# Reshaping a nanobody against thioredoxin-dependent peroxiredoxin

The target is thioredoxin-dependent peroxiredoxin: MAVDSWRLVTKGSVPPNFTLKDQNGRPVSLNKFKGKPVVVYFYPADETPGCTKQACAFRDSYEKFKKAGAEVLGISGDDTASHKAFAQKYRLPFTLLSDEGNRVRKEWGVPGDLFGTLPGRQTYVLDKNGVVQYIYNNQFQPEKHIGETLKILQGL

The starting nanobody, numbered sequentially rather than by an antibody scheme: EVQLVESGGGLVQPGGSLRLSCAASGFTEPVYGSSWVRQAPGKGLEWVATIWEDDGETDYVDSVKGRFTISRDNAKKSLYLQMNSLRAEDTAVYYCAKTAALPDGGSKDYRGQGTLVTVSS

Backbone model:
């Protein structure tokens, strides 16, 4: 269950596993991606301007992530139906995971933005062994998450 | 030194209107977004609205959509919140907040001291 700050996901750690439903209702476990890099990005909510910009930027660069051998997982507290509508509307080719009650977000210690009034926008790059290599937070420059993560992936 | 100074608060009857202003100074790095957050008596902070500095897009918490309008005047370094059809539930201290770049590619949030809005008969 929940423990103190030593459970925070930091550079050099292996995050706790999770199993969350994707936009099609299928269970997805983080540990199944051992053997390849994984980009895990937490975002506030489907179909808000910042989240739409971020998702579309990941979509537009998705071939670069595939070329790097990386999986892209987007996580928010929205339900599977919301994720499905969001992915269909913007033709998102990557996985959106439903973190009901923000349990995984809290467990990983994703900080809130704007003095805790908004769920934080934070992206993690995991290497093929599931070790966190990079953490990037930027609420209002959502497109920077793509460039920062690609730069790290290219150095792995 | 970054300073954010809110003004325009006061006592207003339900259904009334107020316009809040925020004067900004001291930013040496780009501002990415400007927001209003509020704190009702005995409650935690609540996000109200944001305007993105790059394209001027806006977003609002559901409870104020259609009643509040966030706007800016970059020449005057000012942020505004036009509040219409005010309700008792809108009673709060309203804070101007700005999110600015850090040199390493991250960001930092700043807020002012707040201005009190009281909606009461």
């Amino acid at each position: 269950m929940a423990v103190d700050s030593w459970r925070l996901v930091t550079k050099g750690s292996v995050p706790p596993n999770f199993t969350l439903k994707d936009q099609n209702g299928r269970p997805v476990s983080l540990n199944k991606f051992k053997g390849k890099p994984v980009v895990v990005y937490f975002y506030p909510a489907d179909e808000t301007p910042g989240c739409t910009k971020q998702a579309c930027a990941f979509r537009d660069s998705y071939e670069k992530f595939k070329k790097a051998g990386a999986e892209v997982l987007g996580i928010s507290g929205d339900d599977t139906a919301s994720h499905k509508a969001f992915a269909q509307k913007y033709r998102l080719p990557f996985t959106l995971l439903s973190d009901e009650g923000n349990r995984v977000r809290k467990e990983w210690g994703v900080p809130g933005d704007l003095f805790g009034t908004l769920p934080g926008r934070q992206t993690y790059v995991l290497d093929k062994n599931g070790v966190v290599q990079y953490i990037y937070n930027n609420q209002f420059q959502p497109e920077k998450h793509i460039g920062e993560t690609l730069k790290i992936l290219q150095g792995l | 030194e970054v300073q954010l100074v809110e003004s325009g608060g006061g006592l207003v009857q339900p259904g009334g209107s107020l316009r809040l202003s925020c004067a900004a100074s001291g930013f040496t790095e780009p501002v990415y977004g400007s927001s209003w957050v509020r704190q009702a008596p005995g409650k935690g902070l609540e996000w109200v609205a944001t305007i993105w500095e790059d394209d001027g897009e806006t977003d609002y918490v559901d409870s104020v959509k259609g009643r509040f309008t966030i706007s800016r005047d970059n020449a005057k370094k000012s942020l505004y919140l036009q509040m219409n059809s005010l309700r008792a539930e809108d009673t709060a201290v309203y804070y101007c907040a700005k999110t600015a770049a850090l040199p390493d590619g991250g960001s930092k949030d700043y807020r002012g001291q707040g201005t009190l809005v009281t909606v009461s008969s």

Every structure and outcome here is a computed prediction, with no binding measurements behind it.

## 1. Positions 50, 105 and 110

Q: How does a binder with valine in place of Thr50, methionine in place of Gly105 and aspartate in place of Tyr110 rank against the start?

A: Far below it in predicted binding. Originally, Thr50 rests against target Phe140, Gly105's backbone hydrogen-bonds to target Tyr136, and Tyr110 grazes target Phe115. The variant cannot be placed reliably, and no single substitution can be blamed. The start remains the working design.

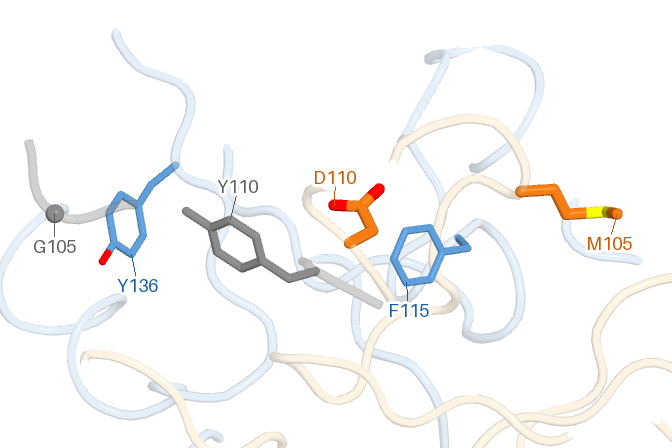
Binder Met105 and Asp110 overlaid on the earlier pose near target Phe115 and Tyr136, with old side chains gray, new ones orange and target residues blue. In every panel, a dashed line is a polar contact in that particular model; the description keeps to bonds found in a majority of the models.

## 2. Positions 52 and 99

Q: Do glutamate in place of Trp52 and arginine in place of Thr99 make the binder's association less stable?

A: Yes, much less stable in the model, with no dependable binding geometry. Both original residues lean on target Phe140, and Trp52 also covers target Pro49 and Gly50. Charge may suit this nonpolar patch poorly at one position or both.

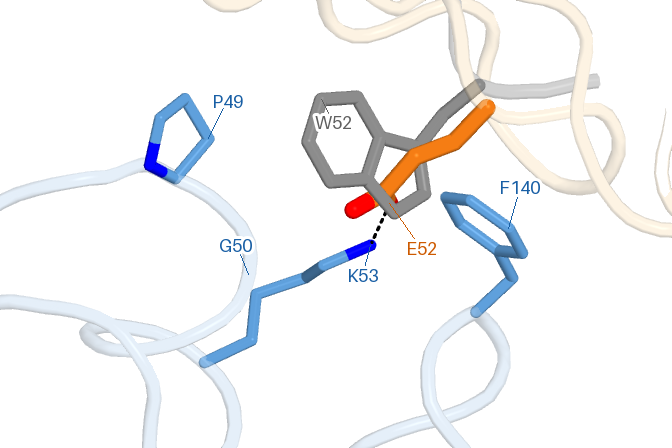
Glutamate in place of binder Trp52, beside target Pro49, Gly50, Lys53 and Phe140.

## 3. Positions 52 and 107

Q: Do glutamate in place of Trp52 and threonine in place of Ser107 make the binder a stronger partner?

A: Yes, a stronger predicted partner, which becomes the working design. Glu52 trades tryptophan's packing for a salt bridge with target Lys53, while binder Asp54 loses its own. Thr107 settles against target Asn138, which serine only brushed. Either substitution could supply the gain, but Glu52 is evidently tolerable, casting suspicion on Arg99 in variant 2.

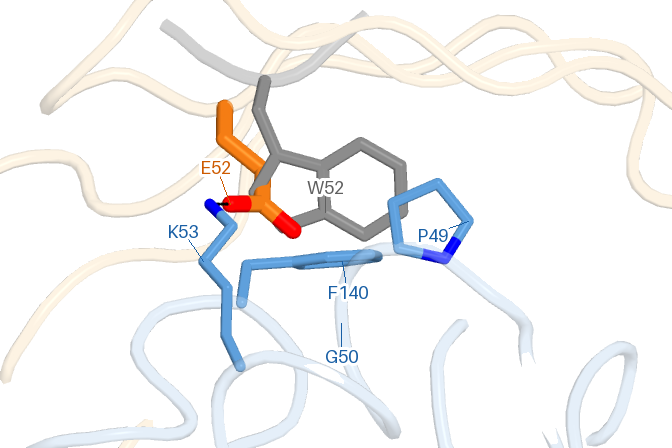
Glutamate in place of binder Trp52, with target Lys53 and Phe140.

## 4. Position 52

Q: Does lysine in place of Glu52 push the binder's affinity up or down?

A: Down, by prediction. Lys52 reaches target Phe140, but replaces the salt bridge to target Lys53 with two neighboring positive charges. Binder Asp55 loses its bridge to that lysine too. Repulsion is the likely cause, and Glu52 stays.

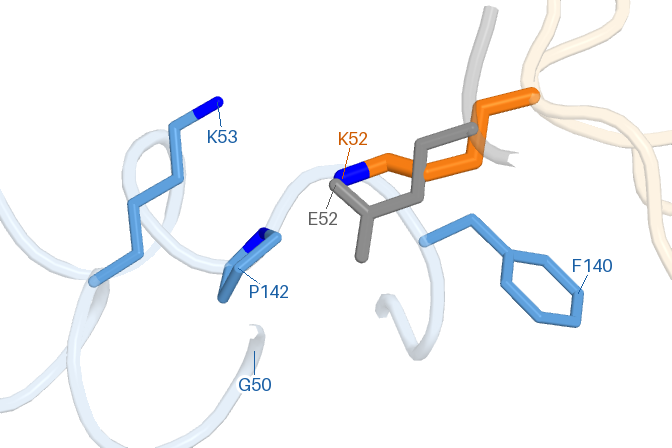
Lysine in place of binder Glu52, near target Lys53 and Phe140.

## 5. Position 32

Q: Where does phenylalanine in place of binder Tyr32 rank against the working design?

A: About level in predicted binding, so tyrosine stays. Without its hydroxyl, the ring still meets target Asn138 and Gln141 but leaves target Lys144. That contact appears to contribute little.

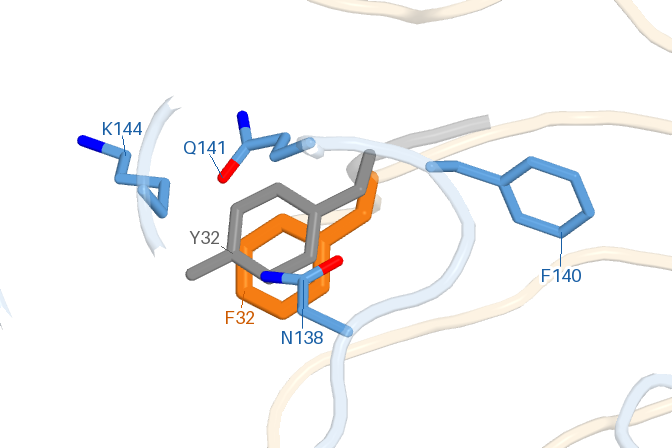
Phenylalanine in place of binder Tyr32, by target Asn138, Gln141 and Lys144.

## 6. Positions 57, 99 and 109

Q: Do aspartate in place of Glu57, arginine in place of Thr99 and serine in place of Asp109 destabilize the binder's association?

A: Yes, severely in the model, leaving no trustworthy arrangement. In the working design, Glu57 touches target Pro49 and pairs with target Lys53, Thr99 meets target Phe140, and Asp109 hydrogen-bonds to target Leu114's backbone. Arg99 is again suspect, though its effect is not isolated.

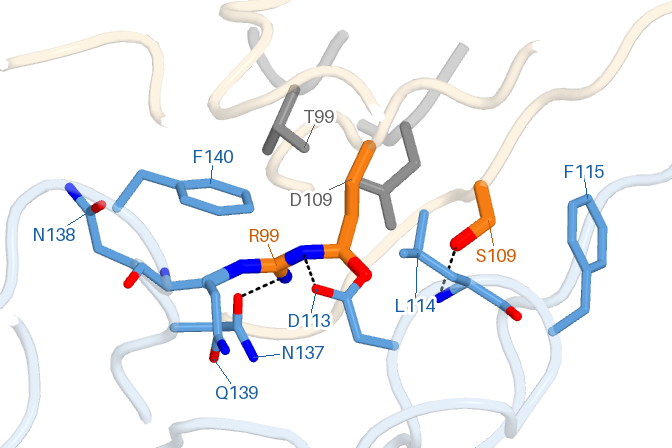
Binder substitutions Ser109 and Arg99, with target Leu114, Phe115 and Phe140.

## 7. Positions 32, 107 and 109

Q: Is the binder a stronger partner with histidine in place of Tyr32, tyrosine in place of Thr107 and phenylalanine in place of Asp109?

A: No, it is predicted to be far weaker, and its placement is uncertain. Tyr32 and Thr107 normally share target Asn138, while Asp109 lies against target Leu114 and Phe115. The two new rings in CDR3, the third binding loop, may crowd the site, and phenylalanine cannot make aspartate's hydrogen bond.

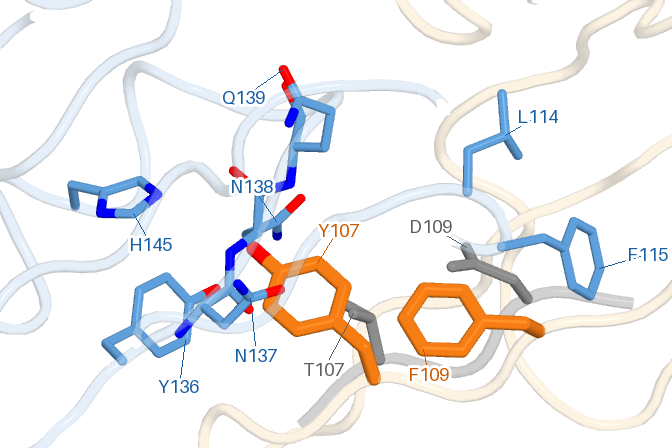
Binder substitutions Phe109 and Tyr107 overlaid on the earlier pose, near target Leu114, Phe115 and Asn138.

## 8. Position 109

Q: Which way does serine in place of binder Asp109 move affinity on its own?

A: Down, the model says. Serine keeps contact with target Phe115 but loses both the packing and the backbone hydrogen bond at target Leu114, probably because it is too short. Asp109 is retained.

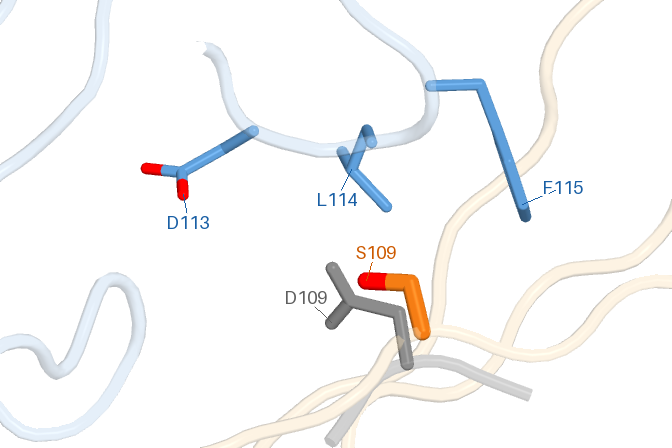
Serine in place of binder Asp109, beside target Asp113, Leu114 and Phe115.

## 9. Positions 58, 107 and 109

Q: How does the binder rank with phenylalanine in place of Thr58, asparagine in place of Thr107 and leucine in place of Asp109?

A: Far below the working design in predicted binding, without a credible docked structure. Thr58 only skims target Pro49, whereas Thr107 sits against target Asn138. Leucine roughly matches aspartate's size but cannot hydrogen-bond to target Leu114, which may explain part of the drop.

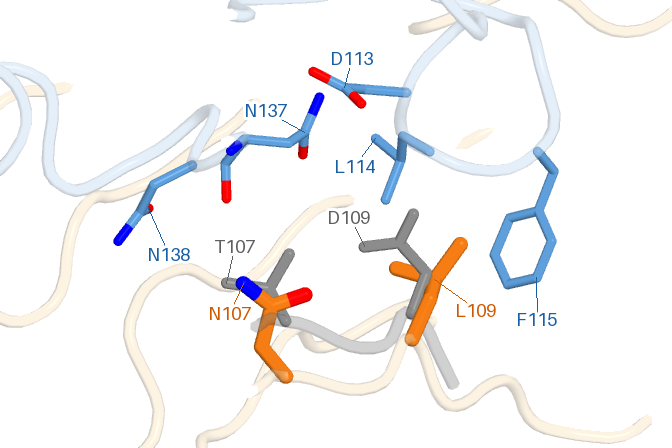
Binder substitutions Leu109 and Asn107 overlaid on the earlier pose, near target Leu114, Phe115 and Asn138.

## 10. Positions 33 and 54

Q: Do arginine in place of Gly33 and glutamate in place of Asp54 loosen the binder's association?

A: Yes, predicted stability falls sharply. Arg33 gains a salt bridge to target Asp113 and touches target Leu114. However, Glu54 drops aspartate's hydrogen bond to target Gln141, and binder Tyr32 loses target Asn138, Gln141 and Lys144. The new salt bridge apparently cannot pay for that disruption.

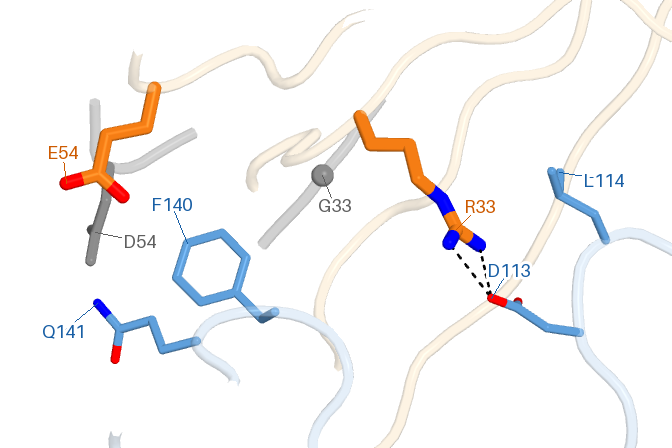
Binder substitutions Arg33 and Glu54, with target Asp113, Leu114 and Gln141.

## 11. Position 110

Q: Does phenylalanine in place of binder Tyr110 give the target a stronger partner?

A: No, a roughly equivalent one by prediction. Either ring only grazes target Phe115, so the hydroxyl seems unimportant here. The working design keeps tyrosine.

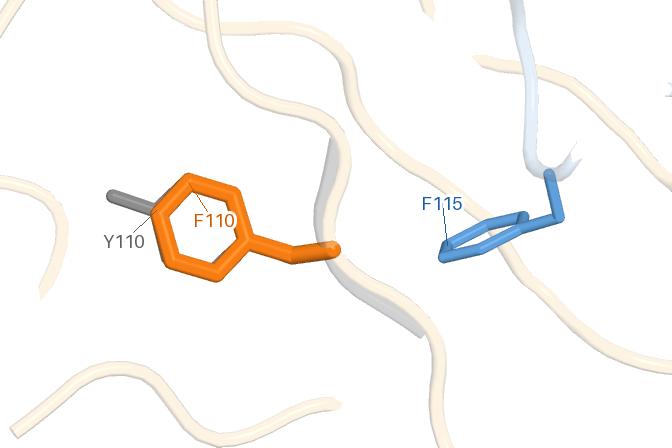
Phenylalanine in place of binder Tyr110, near target Phe115.

## 12. Positions 107 and 109

Q: Do serine in place of Thr107 and serine in place of Asp109 raise or lower the binder's affinity?

A: They greatly lower predicted affinity, and no reliable complex emerges. Ser109 alone costs less in variant 8, suggesting that threonine's extra methyl group helps in this setting, perhaps by packing against target Asn138.

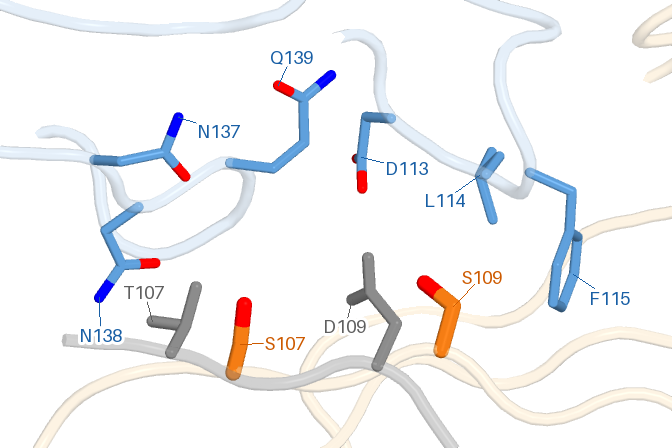
Binder substitutions Ser107 and Ser109, with target Leu114, Phe115 and Asn138.

## 13. Positions 59 and 107

Q: Where does the binder rank with valine in place of Asp59 and histidine in place of Thr107?

A: Far below the working design in computed binding. Val59 keeps target Pro49 and adds target Thr48, but His107 makes only glancing contact with target Asn137 and Asn138. Histidine may fit poorly where threonine nestled, though losing Asp59 could also matter.

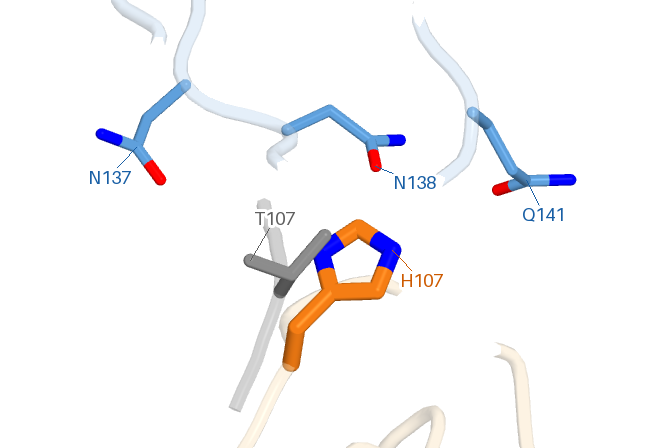
Histidine in place of binder Thr107, by target Asn137 and Asn138.

## 14. Position 105

Q: Does phenylalanine in place of binder Gly105 make the complex less stable?

A: Yes, modelled stability drops. Glycine lies lightly against target Tyr136, while the ring finds only marginal contact with target Tyr134 and Glu148. A side chain here may restrict the loop's shape for little return.

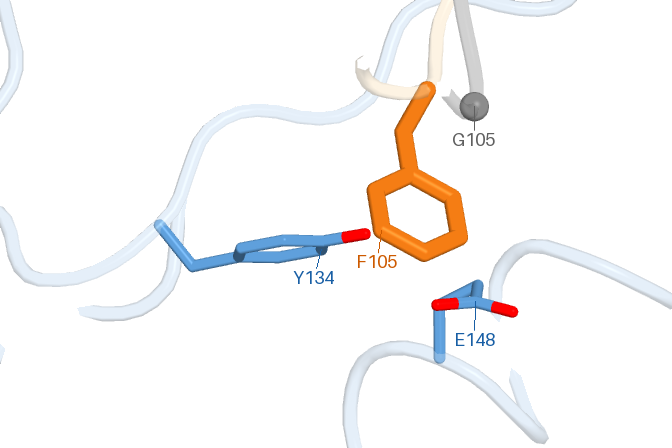
Phenylalanine in place of binder Gly105, near target Tyr134 and Glu148.

## 15. Position 32

Q: Does valine in place of Tyr32 make the binder a stronger partner?

A: Yes, stronger by prediction, and Val32 joins the working design. Valine keeps target Gln141 but gives up target Asn138 and Lys144, while binder Asp109 ends up near the like-charged target Asp113. These contacts do not explain the gain.

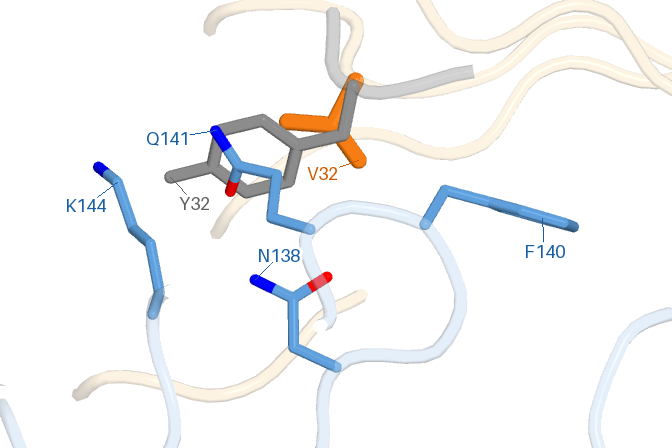
Valine in place of binder Tyr32, with target Asn138, Gln141 and Lys144.

## 16. Positions 32, 35 and 105

Q: Do leucine in place of Val32, methionine in place of Ser35 and methionine in place of Gly105 send the binder's affinity up or down?

A: Far down, in the prediction. Leu32 shifts from target Gln141 to Phe140, Met35 touches target Phe140 as well as Leu114, and Met105 finds little to hold. Binder Asp109 stops packing against target Leu114. The added bulk may disturb the fit despite the extra nonpolar contact.

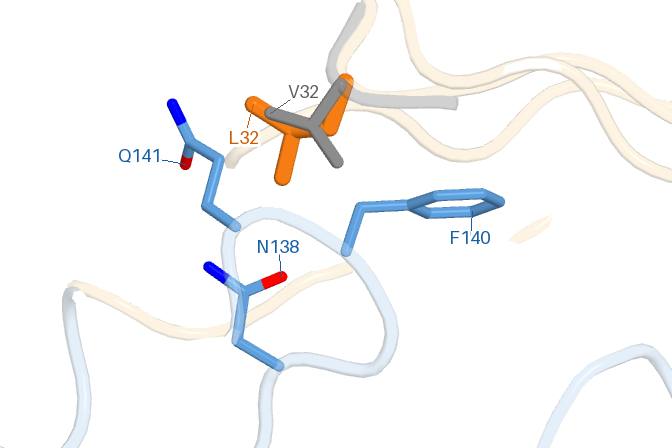
Leucine in place of binder Val32, beside target Phe140 and Gln141.

## 17. Positions 33, 52 and 57

Q: How does the binder rank with alanine in place of Gly33, phenylalanine in place of Glu52 and aspartate in place of Glu57?

A: Above the working design in predicted binding, so all three carry forward. Ala33 presses on target Phe140, which glycine hardly reached. Phe52 covers target Gly50 and Phe140, and Asp57 keeps target Pro49. Both glutamates' salt bridges to target Lys53 disappear, while binder Gly105 regains its hydrogen bond to target Tyr136. Snugger nonpolar packing plausibly outweighs the lost bridges, but the credit belongs to the set.

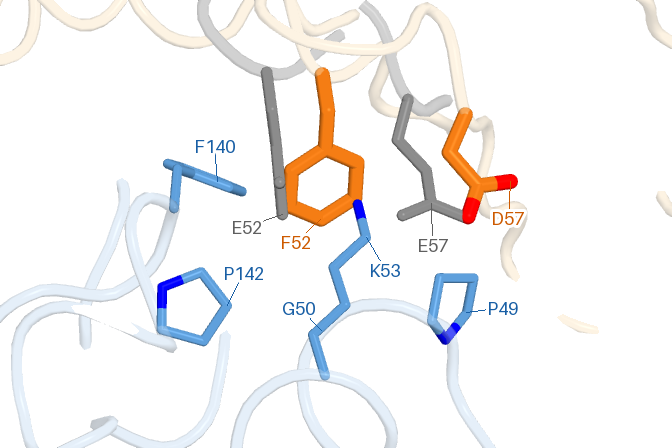
Binder substitutions Phe52 and Asp57, with target Pro49, Gly50, Lys53 and Phe140.

## 18. Positions 52 and 99

Q: Do serine in place of Phe52 and glutamine in place of Thr99 make the binder's association less stable?

A: Yes, far less stable as modelled, so neither is kept. Ser52 loses target Gly50 and scarcely reaches target Phe140. Gln99 still meets that ring and adds a hydrogen bond to target Asp113. Lost aromatic cover is a plausible cause, although glutamine may also fit poorly.

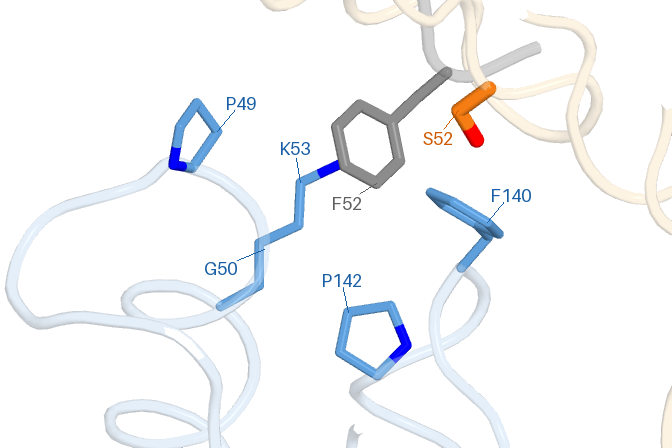
Serine in place of binder Phe52, near target Gly50 and Phe140.

## What this target wants

The best design overall is variant 17, predicted to bind far better than the start: EVQLVESGGGLVQPGGSLRLSCAASGFTEPVVASSWVRQAPGKGLEWVATIFEDDGDTDYVDSVKGRFTISRDNAKKSLYLQMNSLRAEDTAVYYCAKTAALPDGGTKDYRGQGTLVTVSS

It differs from the start by Val32, Ala33, Phe52, Asp57 and Thr107.

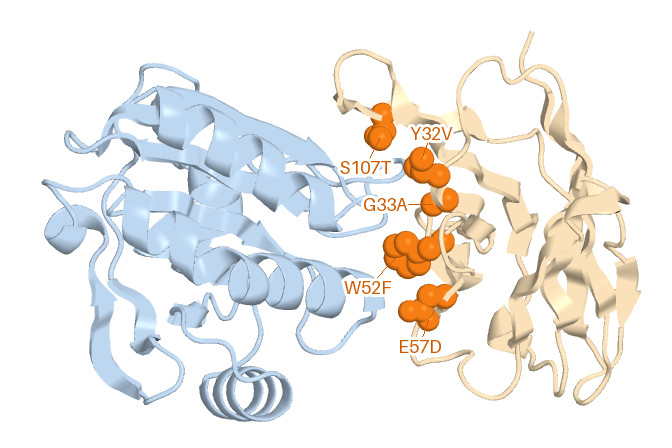
The final complex, with the target pale blue, the binder pale orange and the substituted side chains as orange spheres.

The predictions favor a close fit around target Phe140, supplied by the binder's compact Ala33, Thr50 and Thr99 and its aromatic Phe52. Next door, at target Gln141, they prefer valine to an aromatic ring at binder position 32.

On the target's Leu114 and Phe115 loop, they favor binder Asp109, which both packs and accepts a backbone hydrogen bond. The binder's framework adds Val37 and Arg111 there, and Trp47 against target Thr117 and Leu118. Elsewhere, binder Asp55 pairs with target Lys53, binder Asp57 and Asp59 meet target Pro49, and binder Gly105 bonds to target Tyr136 through its backbone.

Single substitutions in the binder argue against lysine at 52, phenylalanine at 105 and serine at 109. Long side chains at 99 and rings at 107 also look unfavorable, though they appear only alongside other substitutions. Throughout, the predictions seem to reward side chains that fit the available space more than those that simply add contacts.